User: A valine on one of the target's helices lies at the heart of this site, with tyrosines close by. The target is a NERD domain-containing protein from Roseburia intestinalis, possibly just one domain of it, and the binder is a nanobody.

Target: MTKEAIEKLPEVMQSMTATLKHCSKDDASSDYMTESRLLAVNFDRFSKYYCQVVKIAQQPKTNDALYCTEDGKWYFVEFKNGSIKKDEIYWKIYDSLIMLIEAGMIPDYQFSRENISYILVYNKEKIMQEKQIKVNSAKNQIHRHIEQKQEKLFCLFELEKLQGYILDETNTYTKEQFEQLFVKKFEKLEGTDRK

Starting nanobody: QVQLQESGGGLVQAGGSLRLSCAASGTLSGIFLMGWYRQAPGKERELVAGIFNGVRPRYADSVKSRFTISRDNAKNTVYLQMNSLKPEDTAVYYCAAIRLGNELIAYWGQGTQVTVSS

Here is the predicted structure of the unmutated complex.
């Protein structure tokens, strides 16, 4: 996020920024899913403070990061370094959107349908190592993608069903795809690209 | 630095009404929540009603439809209209302003006693 994009956020979010690298840390392995220094809202931190304010006993699961552009496009980014469960991904999307509305950050789901996109970033190598893929259709999709030519993009977990419903765009990227399609794109647009 | 000045508490019979007021002064930018908490003896402080991000009113389930929070932006004042009061509403009511940043910072009023007799 540029300084101009940060200044257009709700004031409460302007002080909760961190690098995408920081937001991508996998606590279990201490690995980072990206080395990007692009600033984003640490949405997990916002969620924790919101729950303290409202005294919610069960903290909702929310997405890791929120990246916002100067022209008002928002990107929820979720980093998954290990196994992926479809129900957990959908739960995090729903809880993140509900929290935004309940906290007065966005007015309704029309805003999210028009202005909020979702990106799941996953570790292709770790998924192949951890599991036999032939039993689960989501795992089979990842396995087939890995065995096909590397340049084909597709959306996992039927996330495309949320496009035009409660989100603008949904994408699932490998770490390498995220670097090329998101990180380098926005570094260039921000004028912070590494030539 | 936020200063909060409360007024309007007291003793009332069940079914009655009270209106609490809280005037805020100081640095008010970055306030995420303006509202009211309450604490009954032996219980934890709980959110009663709040205006989130300056726009979104929210209520505890126990007071929904009976209490109304409002704000006068020109006076930087929040009001809590409490109708159909019950003995269970007996508590000290605190005005609060909450800023979120690197840490949660809460500013509190002195508290005002509300006592509802049966």
């Amino acid at each position: 996020m540029t300084k101009e994009a940060i200044e257009k956020l709700p004031e409460v979010m302007q002080s909760m920024t961190a690098t995408l690298k920081h937001c991508s840390k996998d606590d279990a392995s201490s690995d980072y899913m990206t080395e990007s220094r692009l600033l984003a809202v640490n949405f997990d931190r916002f969620s924790k403070y919101y729950c303290q304010v409202v005294k919610i006993a069960q903290q909702p699961k929310t997405n890791d990061a929120l990246y916002c552009t100067e022209d008002g496009k928002w990107y929820f980014v979720e980093f998954k370094n290990g196994s992926i469960k479809k129900d957990e991904i959908y739960w995090k999307i729903y809880d993140s959107l509900i929290m935004l509305i309940e906290a007065g950050m966005i007015p309704d789901y029309q805003f999210s349908r028009e202005n909020i996109s979702y990106i799941l970033v996953y570790n292709k190598e770790k998924i192949m190592q951890e599991k036999q893929i032939k039993v689960n259709s989501a795992k089979n999709q990842i396995h087939r993608h890995i065995e096909q030519k590397q340049e084909k993009l597709f959306c996992l977990f039927e996330l495309e069903k949320l496009q035009g419903y409660i989100l603008d765009e949904t994408n699932t990227y490998t770490k390498e795809q995220f670097e090329q399609l998101f990180v380098k794109k926005f570094e260039k647009l921000e004028g912070t690209d590494r030539k | 630095q936020v200063q909060l000045q409360e007024s309007g508490g007291g003793l009332v019979q069940a079914g009655g009404s009270l209106r609490l007021s809280c005037a805020a002064s100081g640095t008010l930018s970055g306030i995420f929540l303006m509202g009211w908490y309450r604490q009954a003896p032996g219980k934890e402080r709980e959110l009663v009603a709040g205006i989130f991000n300056g726009v979104r009113p929210r209520y505890a389930d126990s007071v929904k439809s009976r209490f109304t929070i409002s704000r006068d932006n020109a006076k930087n004042t929040v009001y809590l209209q409490m109708n159909s009061l019950k003995p269970e509403d007996t508590a000290v009511y605190y005005c609060a302003a909450i800023r979120l940043g690197n840490e949660l910072i809460a500013y509190w009023g002195q508290g005002t006693q509300v006592t509802v007799s049966s």

How do they meet?

Advisor: All structures and binding outcomes here are computed, not measured, and numbering runs sequentially along each chain. That valine is target Val53, contacted by binder Phe32, Leu33, Tyr37, Phe52 and Ile98. Around this hydrophobic patch, the binder's CDR1 loop reaches target Glu11, CDR2 reaches Glu102, and CDR3 reaches Arg45 and Tyr49. Each trial alters the working design, the best so far, and is compared with it.

User: Does valine in place of binder Ile98 improve or worsen binding?

Advisor: It is predicted to worsen it, so Ile98 stays. This CDR3 residue rests against target Val53, and the variant has no reliable pose. Valine, a carbon shorter, may not reach as well.

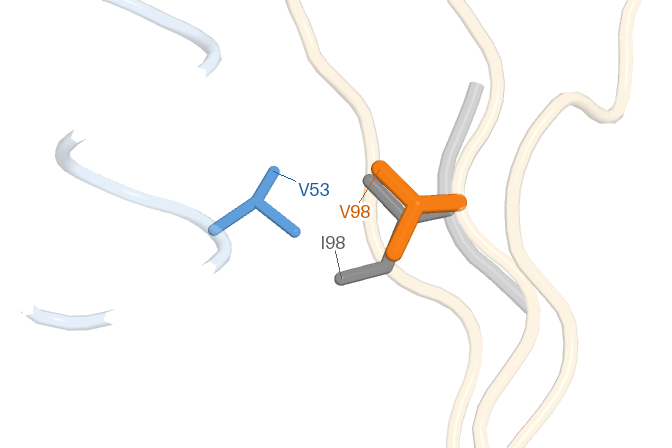
Valine in place of binder Ile98 near target Val53, overlaid on the earlier pose, with the old side chain gray, the new orange and target residues blue. Only one of the repeated predictions is pictured each time, with dashes for its possible hydrogen bonds; a bond that most other predictions lack is treated as absent in the text.

User: What happens with aspartate in place of Gly30, phenylalanine in place of Arg58 and glycine in place of Leu104?

Advisor: Binding probably deteriorates sharply, and none is kept. Originally, Gly30's backbone hydrogen-bonds to target Glu11, Arg58 bonds to target Tyr50 and Glu102, and Leu104 leans on target Tyr49. No dependable complex emerges. Repulsion from Glu11, a lost salt bridge or lost packing could each contribute.

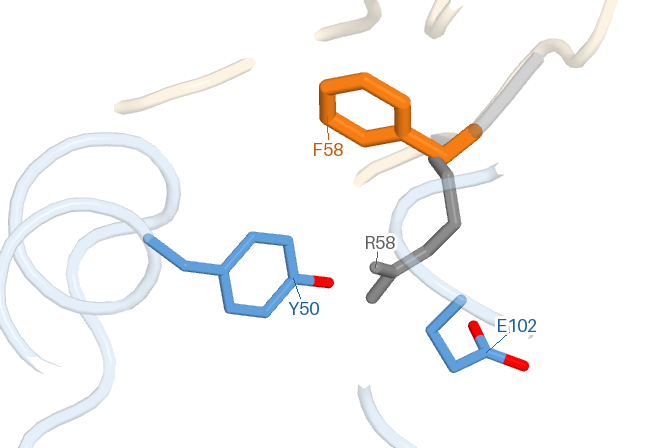
Phenylalanine in place of binder Arg58, overlaid on the earlier pose beside target Tyr50 and Glu102.

User: Are lysine in place of Gly30, isoleucine in place of Phe32 and leucine in place of Ile98 likely to strengthen binding?

Advisor: No, they probably weaken it greatly, so the starting design stands. They alter the residue beside target Glu11 and two that touch Val53. With the variant's placement uncertain, no single substitution can be blamed.

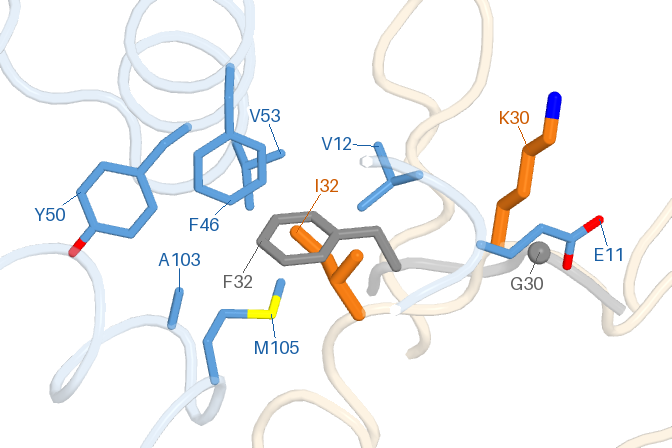
Isoleucine in place of binder Phe32 and lysine in place of Gly30, near target Glu11, Val12, Tyr50 and Val53.

User: If I pass over leucine in place of Phe32, do I miss a better binder?

Advisor: Yes, predicted binding is far better, and this becomes the working design. In CDR1, Phe32 touches target Val12, Phe46, Tyr50, Val53, Ala103 and Met105, whereas leucine keeps only Val12 and Val53. However, binder Arg58, Leu100 and Leu104 now reach target Val54, Phe46 and Val53 respectively, though Arg58 stops packing against Glu102. Removing the ring may let its neighbours settle closer.

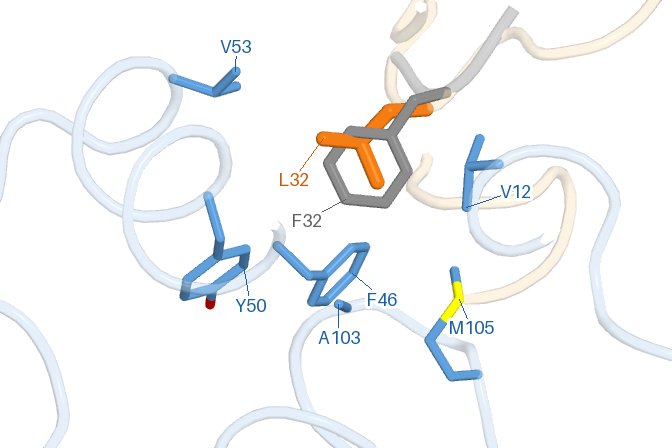
Leucine in place of binder Phe32, among target Val12, Phe46, Tyr50, Val53, Ala103 and Met105.

User: Does leucine in place of Phe52 disrupt the association?

Advisor: No, it is predicted to promote it, and is carried forward. This CDR2 position keeps target Val54 and Ala103 but gives up Tyr50 and Val53, while binder Leu32 loses target Val12. Those losses don't explain the gain; perhaps a smaller, still hydrophobic side chain fits more comfortably.

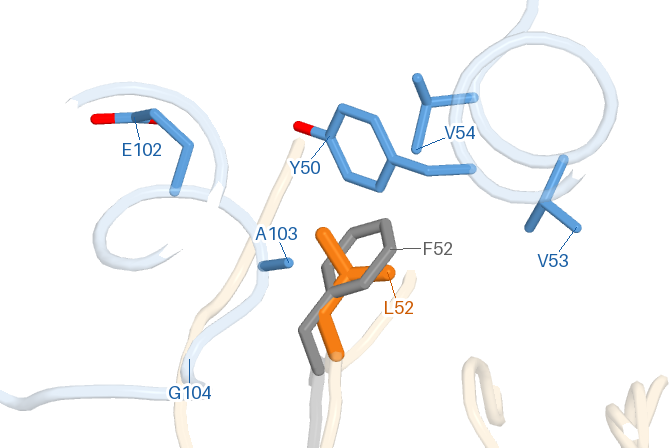
Leucine in place of binder Phe52, near target Tyr50, Val53, Val54 and Ala103.

User: Is the variant with isoleucine in place of Leu32 worse than the working design?

Advisor: Yes, far worse in the predictions, so leucine remains. Leu32 sits against target Val53, while the isoleucine variant finds no convincing pose. The two are the same size, so isoleucine's branching next to the backbone may be what fits badly.

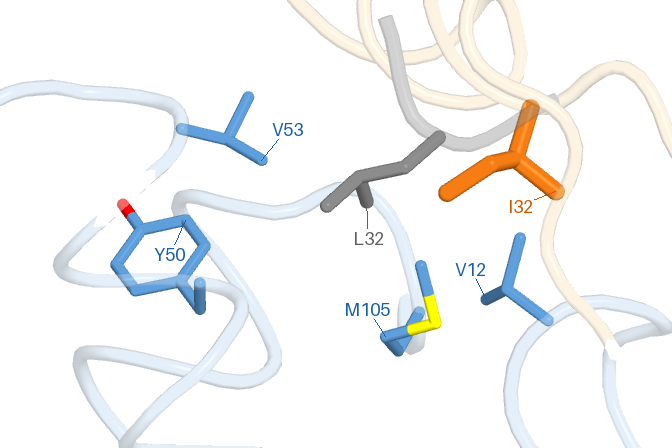
Isoleucine in place of binder Leu32, overlaid on the earlier pose near target Val12, Tyr50, Val53 and Met105.

User: Does tyrosine in place of Leu100 help or hurt?

Advisor: It is expected to hurt badly, and is set aside. Leu100, in CDR3, nestles among target Val12, Met16, Phe46 and Tyr49, its backbone bonding to Ser15. Tyrosine yields no trustworthy pose, plausibly because its ring and hydroxyl overfill this hydrophobic hollow.

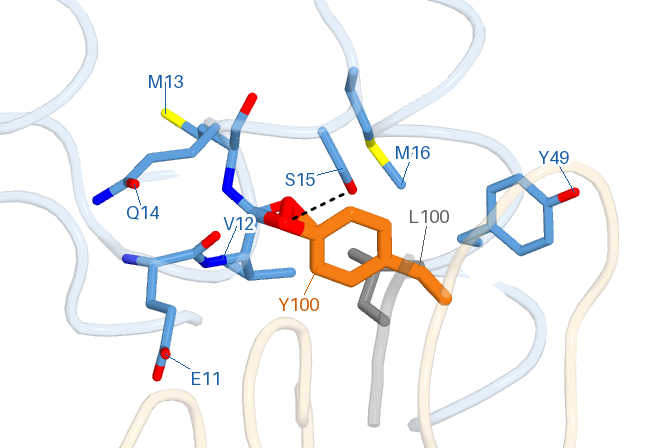
Tyrosine in place of binder Leu100, near target Val12, Ser15, Met16 and Tyr49.

User: What follows from phenylalanine in place of Gly30, isoleucine in place of Leu32 and proline in place of Leu104?

Advisor: Binding probably falls steeply, and the working design is unchanged. The original residues contact target Glu11, Val53 and Tyr49; the variant cannot be placed reliably. Ile32 alone is already very unfavorable, so this says little about the other two.

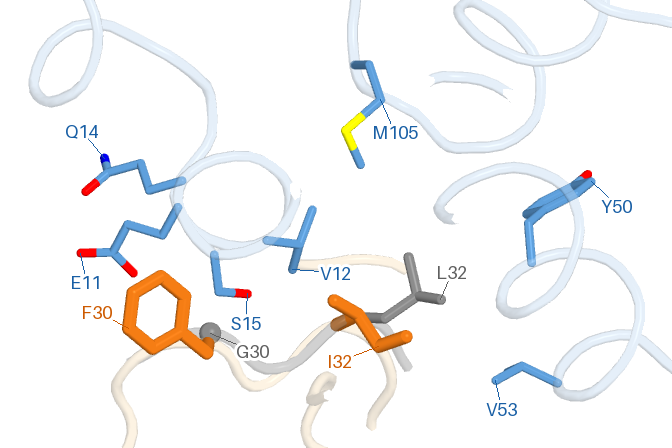
Isoleucine in place of binder Leu32 and phenylalanine in place of Gly30, overlaid on the earlier pose near target Glu11, Val12 and Val53.

User: Is isoleucine in place of Leu104 likely to strengthen binding?

Advisor: Yes, likely, and it joins the working design. This CDR3 position retains target Tyr49 and Val53 and adds Gln52. Binder Leu32 also picks up target Val12 and Tyr50, and binder Leu52 regains Tyr50. The different branching may seat the whole nanobody more snugly along the helix.

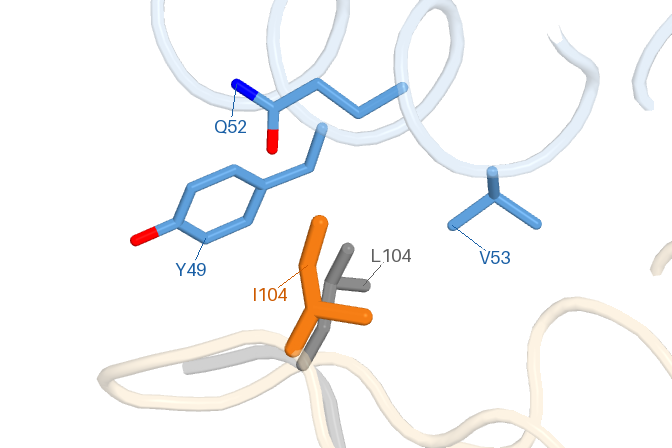
Isoleucine in place of binder Leu104, against target Tyr49, Gln52 and Val53.

User: Would skipping isoleucine in place of both Leu100 and Gly101, with leucine in place of Ile104, mean missing a better binder?

Advisor: No, predicted binding declines, so they are left out. Position 100 gains target Met16 but loses Phe46 and its bond to Ser15, which binder Asn102 now reaches. Position 101 loses its backbone bond to target Arg45 and only grazes Ser15. Position 104 keeps its partners, while binder Leu32 loses target Val12 and Tyr50. The loop may have shifted, though the cause isn't isolated.

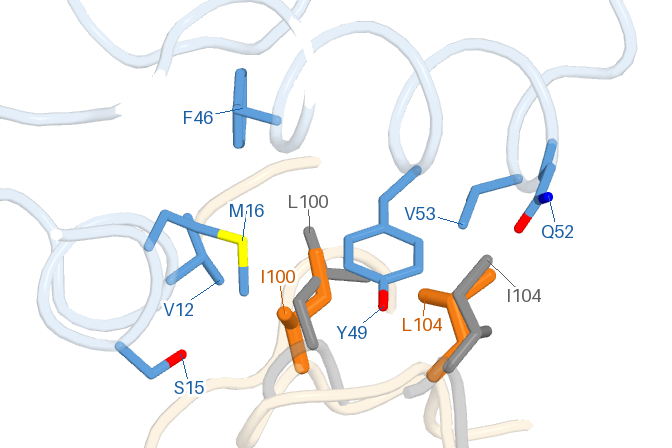
Isoleucine in place of binder Leu100 and leucine in place of Ile104, near target Met16, Phe46, Tyr49 and Val53.

User: Does tryptophan in place of Leu32 disrupt the association?

Advisor: Yes, severely according to the predictions, so Leu32 stays. Leucine fits between target Val12, Tyr50 and Val53, whereas tryptophan gives no credible complex. Since even phenylalanine fares much worse than leucine here, crowding is a reasonable explanation.

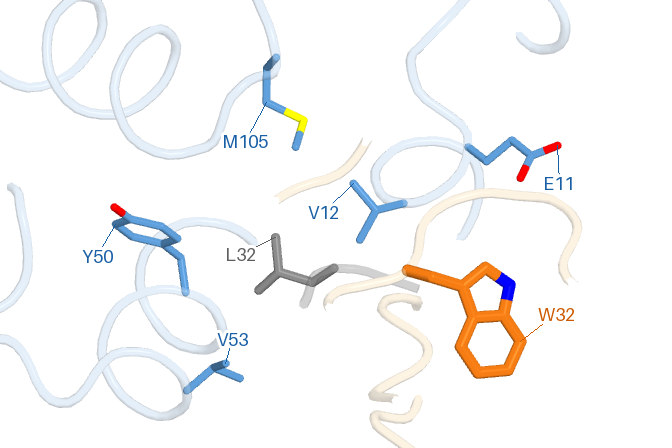
Tryptophan in place of binder Leu32, overlaid on the earlier pose near target Val12, Tyr50 and Val53.

User: Is binding worse with serine in place of Leu52?

Advisor: Yes, it is computed to be much worse, and leucine is retained. Leu52 covers target Tyr50, Val54 and Ala103; with serine the pose is uncertain. Shrinking apparently has a limit, as a small polar group would leave this hydrophobic surface poorly covered.

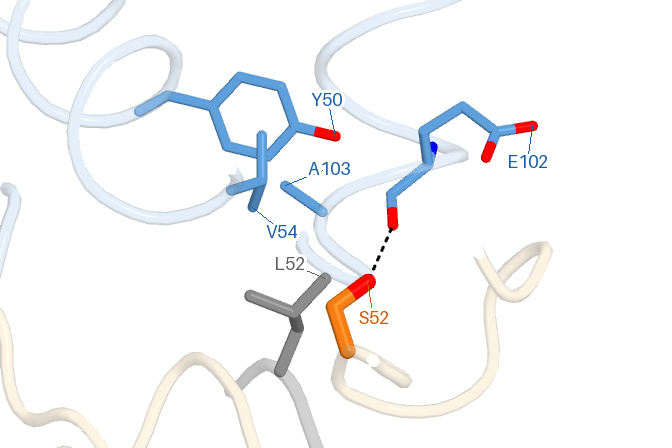
Serine in place of binder Leu52, near target Tyr50, Val54, Glu102 and Ala103.

User: Does phenylalanine in place of Leu33 improve or worsen binding?

Advisor: It is predicted to worsen it greatly, and is not adopted. Leu33, in CDR1, presses on target Val53, which the ring merely brushes. Binder Leu52 loses target Tyr50, and Leu100 trades target Val12 for Met16. The bulkier residue may nudge the interface out of alignment.

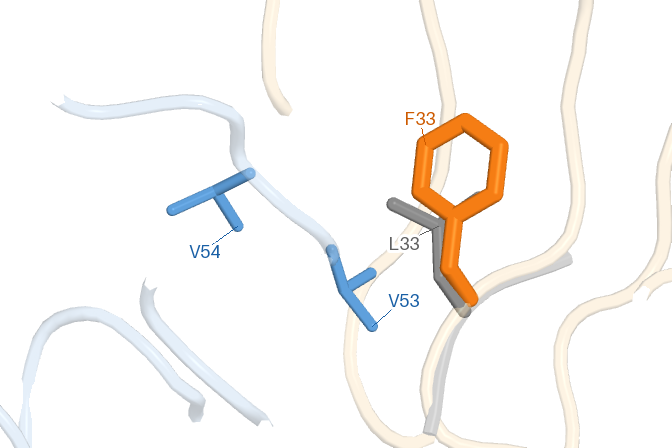
Phenylalanine in place of binder Leu33, beside target Val53 and Val54.

User: What happens with asparagine in place of Gly30, isoleucine in place of Arg56 and leucine in place of Asn102?

Advisor: Binding probably deteriorates markedly, and all are discarded. Gly30 lightly touches target Glu11 and Val12, Arg56 forms a salt bridge with target Glu102, and Asn102's backbone bonds to target Arg45 and Tyr49. No reliable pose remains. Isoleucine cannot supply the salt bridge, but its share of the loss is unknown.

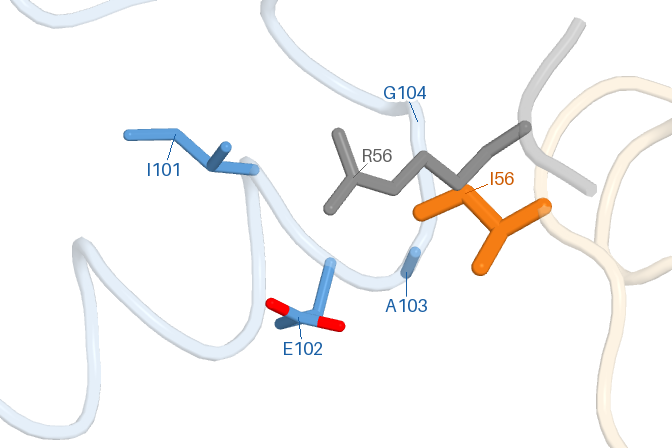
Isoleucine in place of binder Arg56, near target Ile101, Glu102, Ala103 and Gly104.

User: Are phenylalanine in place of Ile31, leucine in place of Pro57 and valine in place of Leu100 likely to strengthen binding?

Advisor: Yes, likely, and all three enter the working design. Position 31 still only skims target Val12, and position 57 still has no stable contact. Val100 keeps target Ser15, Phe46 and Tyr49, exchanging Val12 for Met16. Binder Ser29 gains a hydrogen bond to target Glu11, and framework Tyr37 and Leu47 engage target Val53's backbone and Val54. Meanwhile, binder Leu32 loses target Tyr50, and Asn102 loses target Arg45. This suggests a subtle reseating, with no substitution individually creditable.

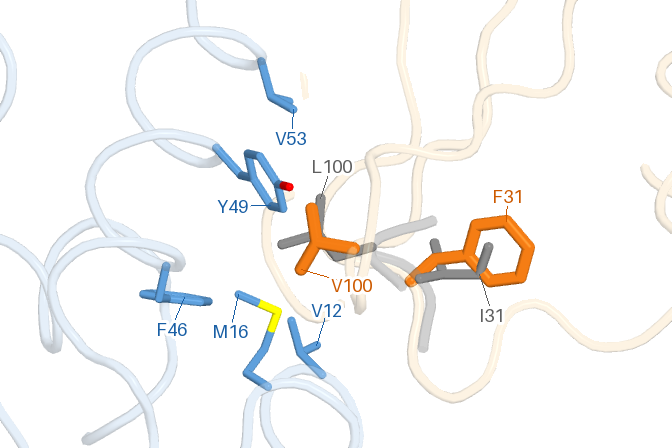
Valine in place of binder Leu100 and phenylalanine in place of Ile31, near target Val12, Met16, Phe46 and Tyr49.

User: Do I miss a better binder by omitting lysine in place of Arg58, with leucine in place of both Val100 and Ile104?

Advisor: No, binding is expected to decline, so the working design holds. Lys58 keeps target Val54 but lacks arginine's hydrogen bond to Tyr50. Leu100 adds target Val12, and Leu104 loses target Gln52. Binder Arg56 swaps its salt bridge with target Glu102 for a bond to Ile101's backbone, while binder Asn102 regains target Arg45. The polar losses may matter, though Leu104 is already known to trail isoleucine in the predictions.

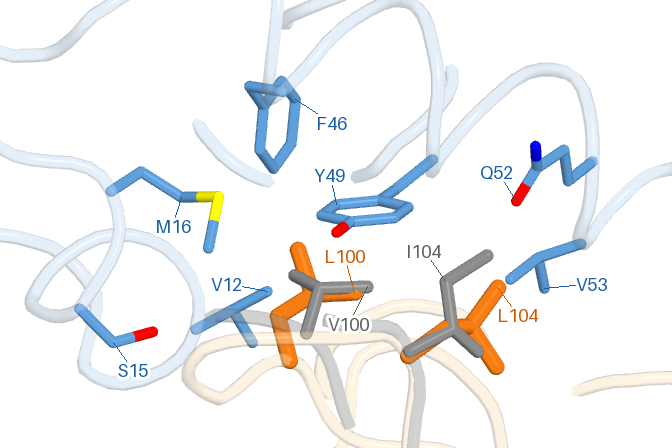
Leucine in place of binder Val100 and Ile104, near target Val12, Phe46, Tyr49, Gln52 and Val53.

User: Does aspartate in place of Leu32 disrupt the association?

Advisor: Yes, strong disruption is predicted, and leucine stays. Leu32 lies against target Val12 and Val53, while the aspartate variant has no dependable pose. Burying a charge between valines is probably costly.

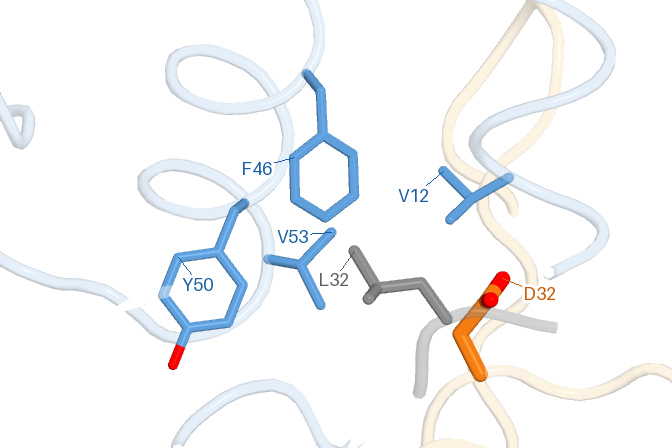
Aspartate in place of binder Leu32, near target Val12, Phe46, Tyr50 and Val53.

User: Which design comes out best overall?

Advisor: The one carrying Phe31, Leu32, Leu52, Leu57, Val100 and Ile104. It has a confidently modelled interface and is predicted to bind far better than the start.

Its sequence: QVQLQESGGGLVQAGGSLRLSCAASGTLSGFLLMGWYRQAPGKERELVAGILNGVRLRYADSVKSRFTISRDNAKNTVYLQMNSLKPEDTAVYYCAAIRVGNEIIAYWGQGTQVTVSS

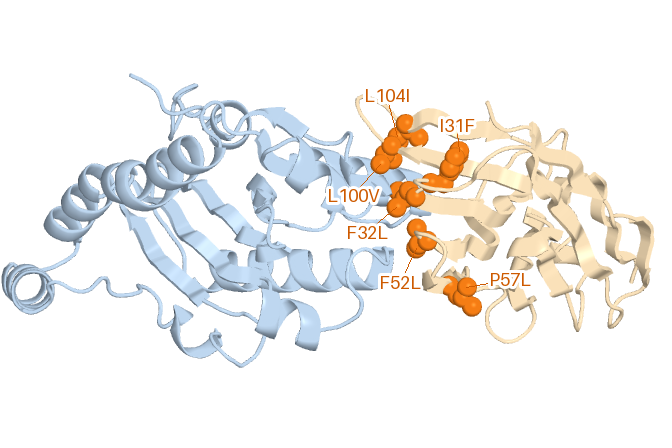
The whole final complex, with the target pale blue, the binder pale orange and side chains that differ from the start as orange spheres.

User: So what does this target want from a binder?

Advisor: The predictions favor medium-sized aliphatic side chains around target Val53 and the neighbouring Tyr49, Tyr50 and Val54: leucine at binder positions 32, 33 and 52, and isoleucine at 98 and 104. Position 100 takes leucine or valine against target Phe46 and Tyr49, with valine tested only alongside other substitutions.

Around that core, the best design keeps binder Arg56 paired with target Glu102, Arg58 bonded to target Tyr50, and the CDR3 backbone bonded to target Ser15, Arg45 and Tyr49. Both arginines, Gly30 and Gly101 are replaced only in combinations, so the case for keeping them is less direct.

The predictions disfavor aromatic rings at binder positions 32, 33, 52 and 100, aspartate or isoleucine at 32, serine at 52 and valine at 98. Shape appears to matter more than sheer contact, with even leucine and isoleucine far from interchangeable.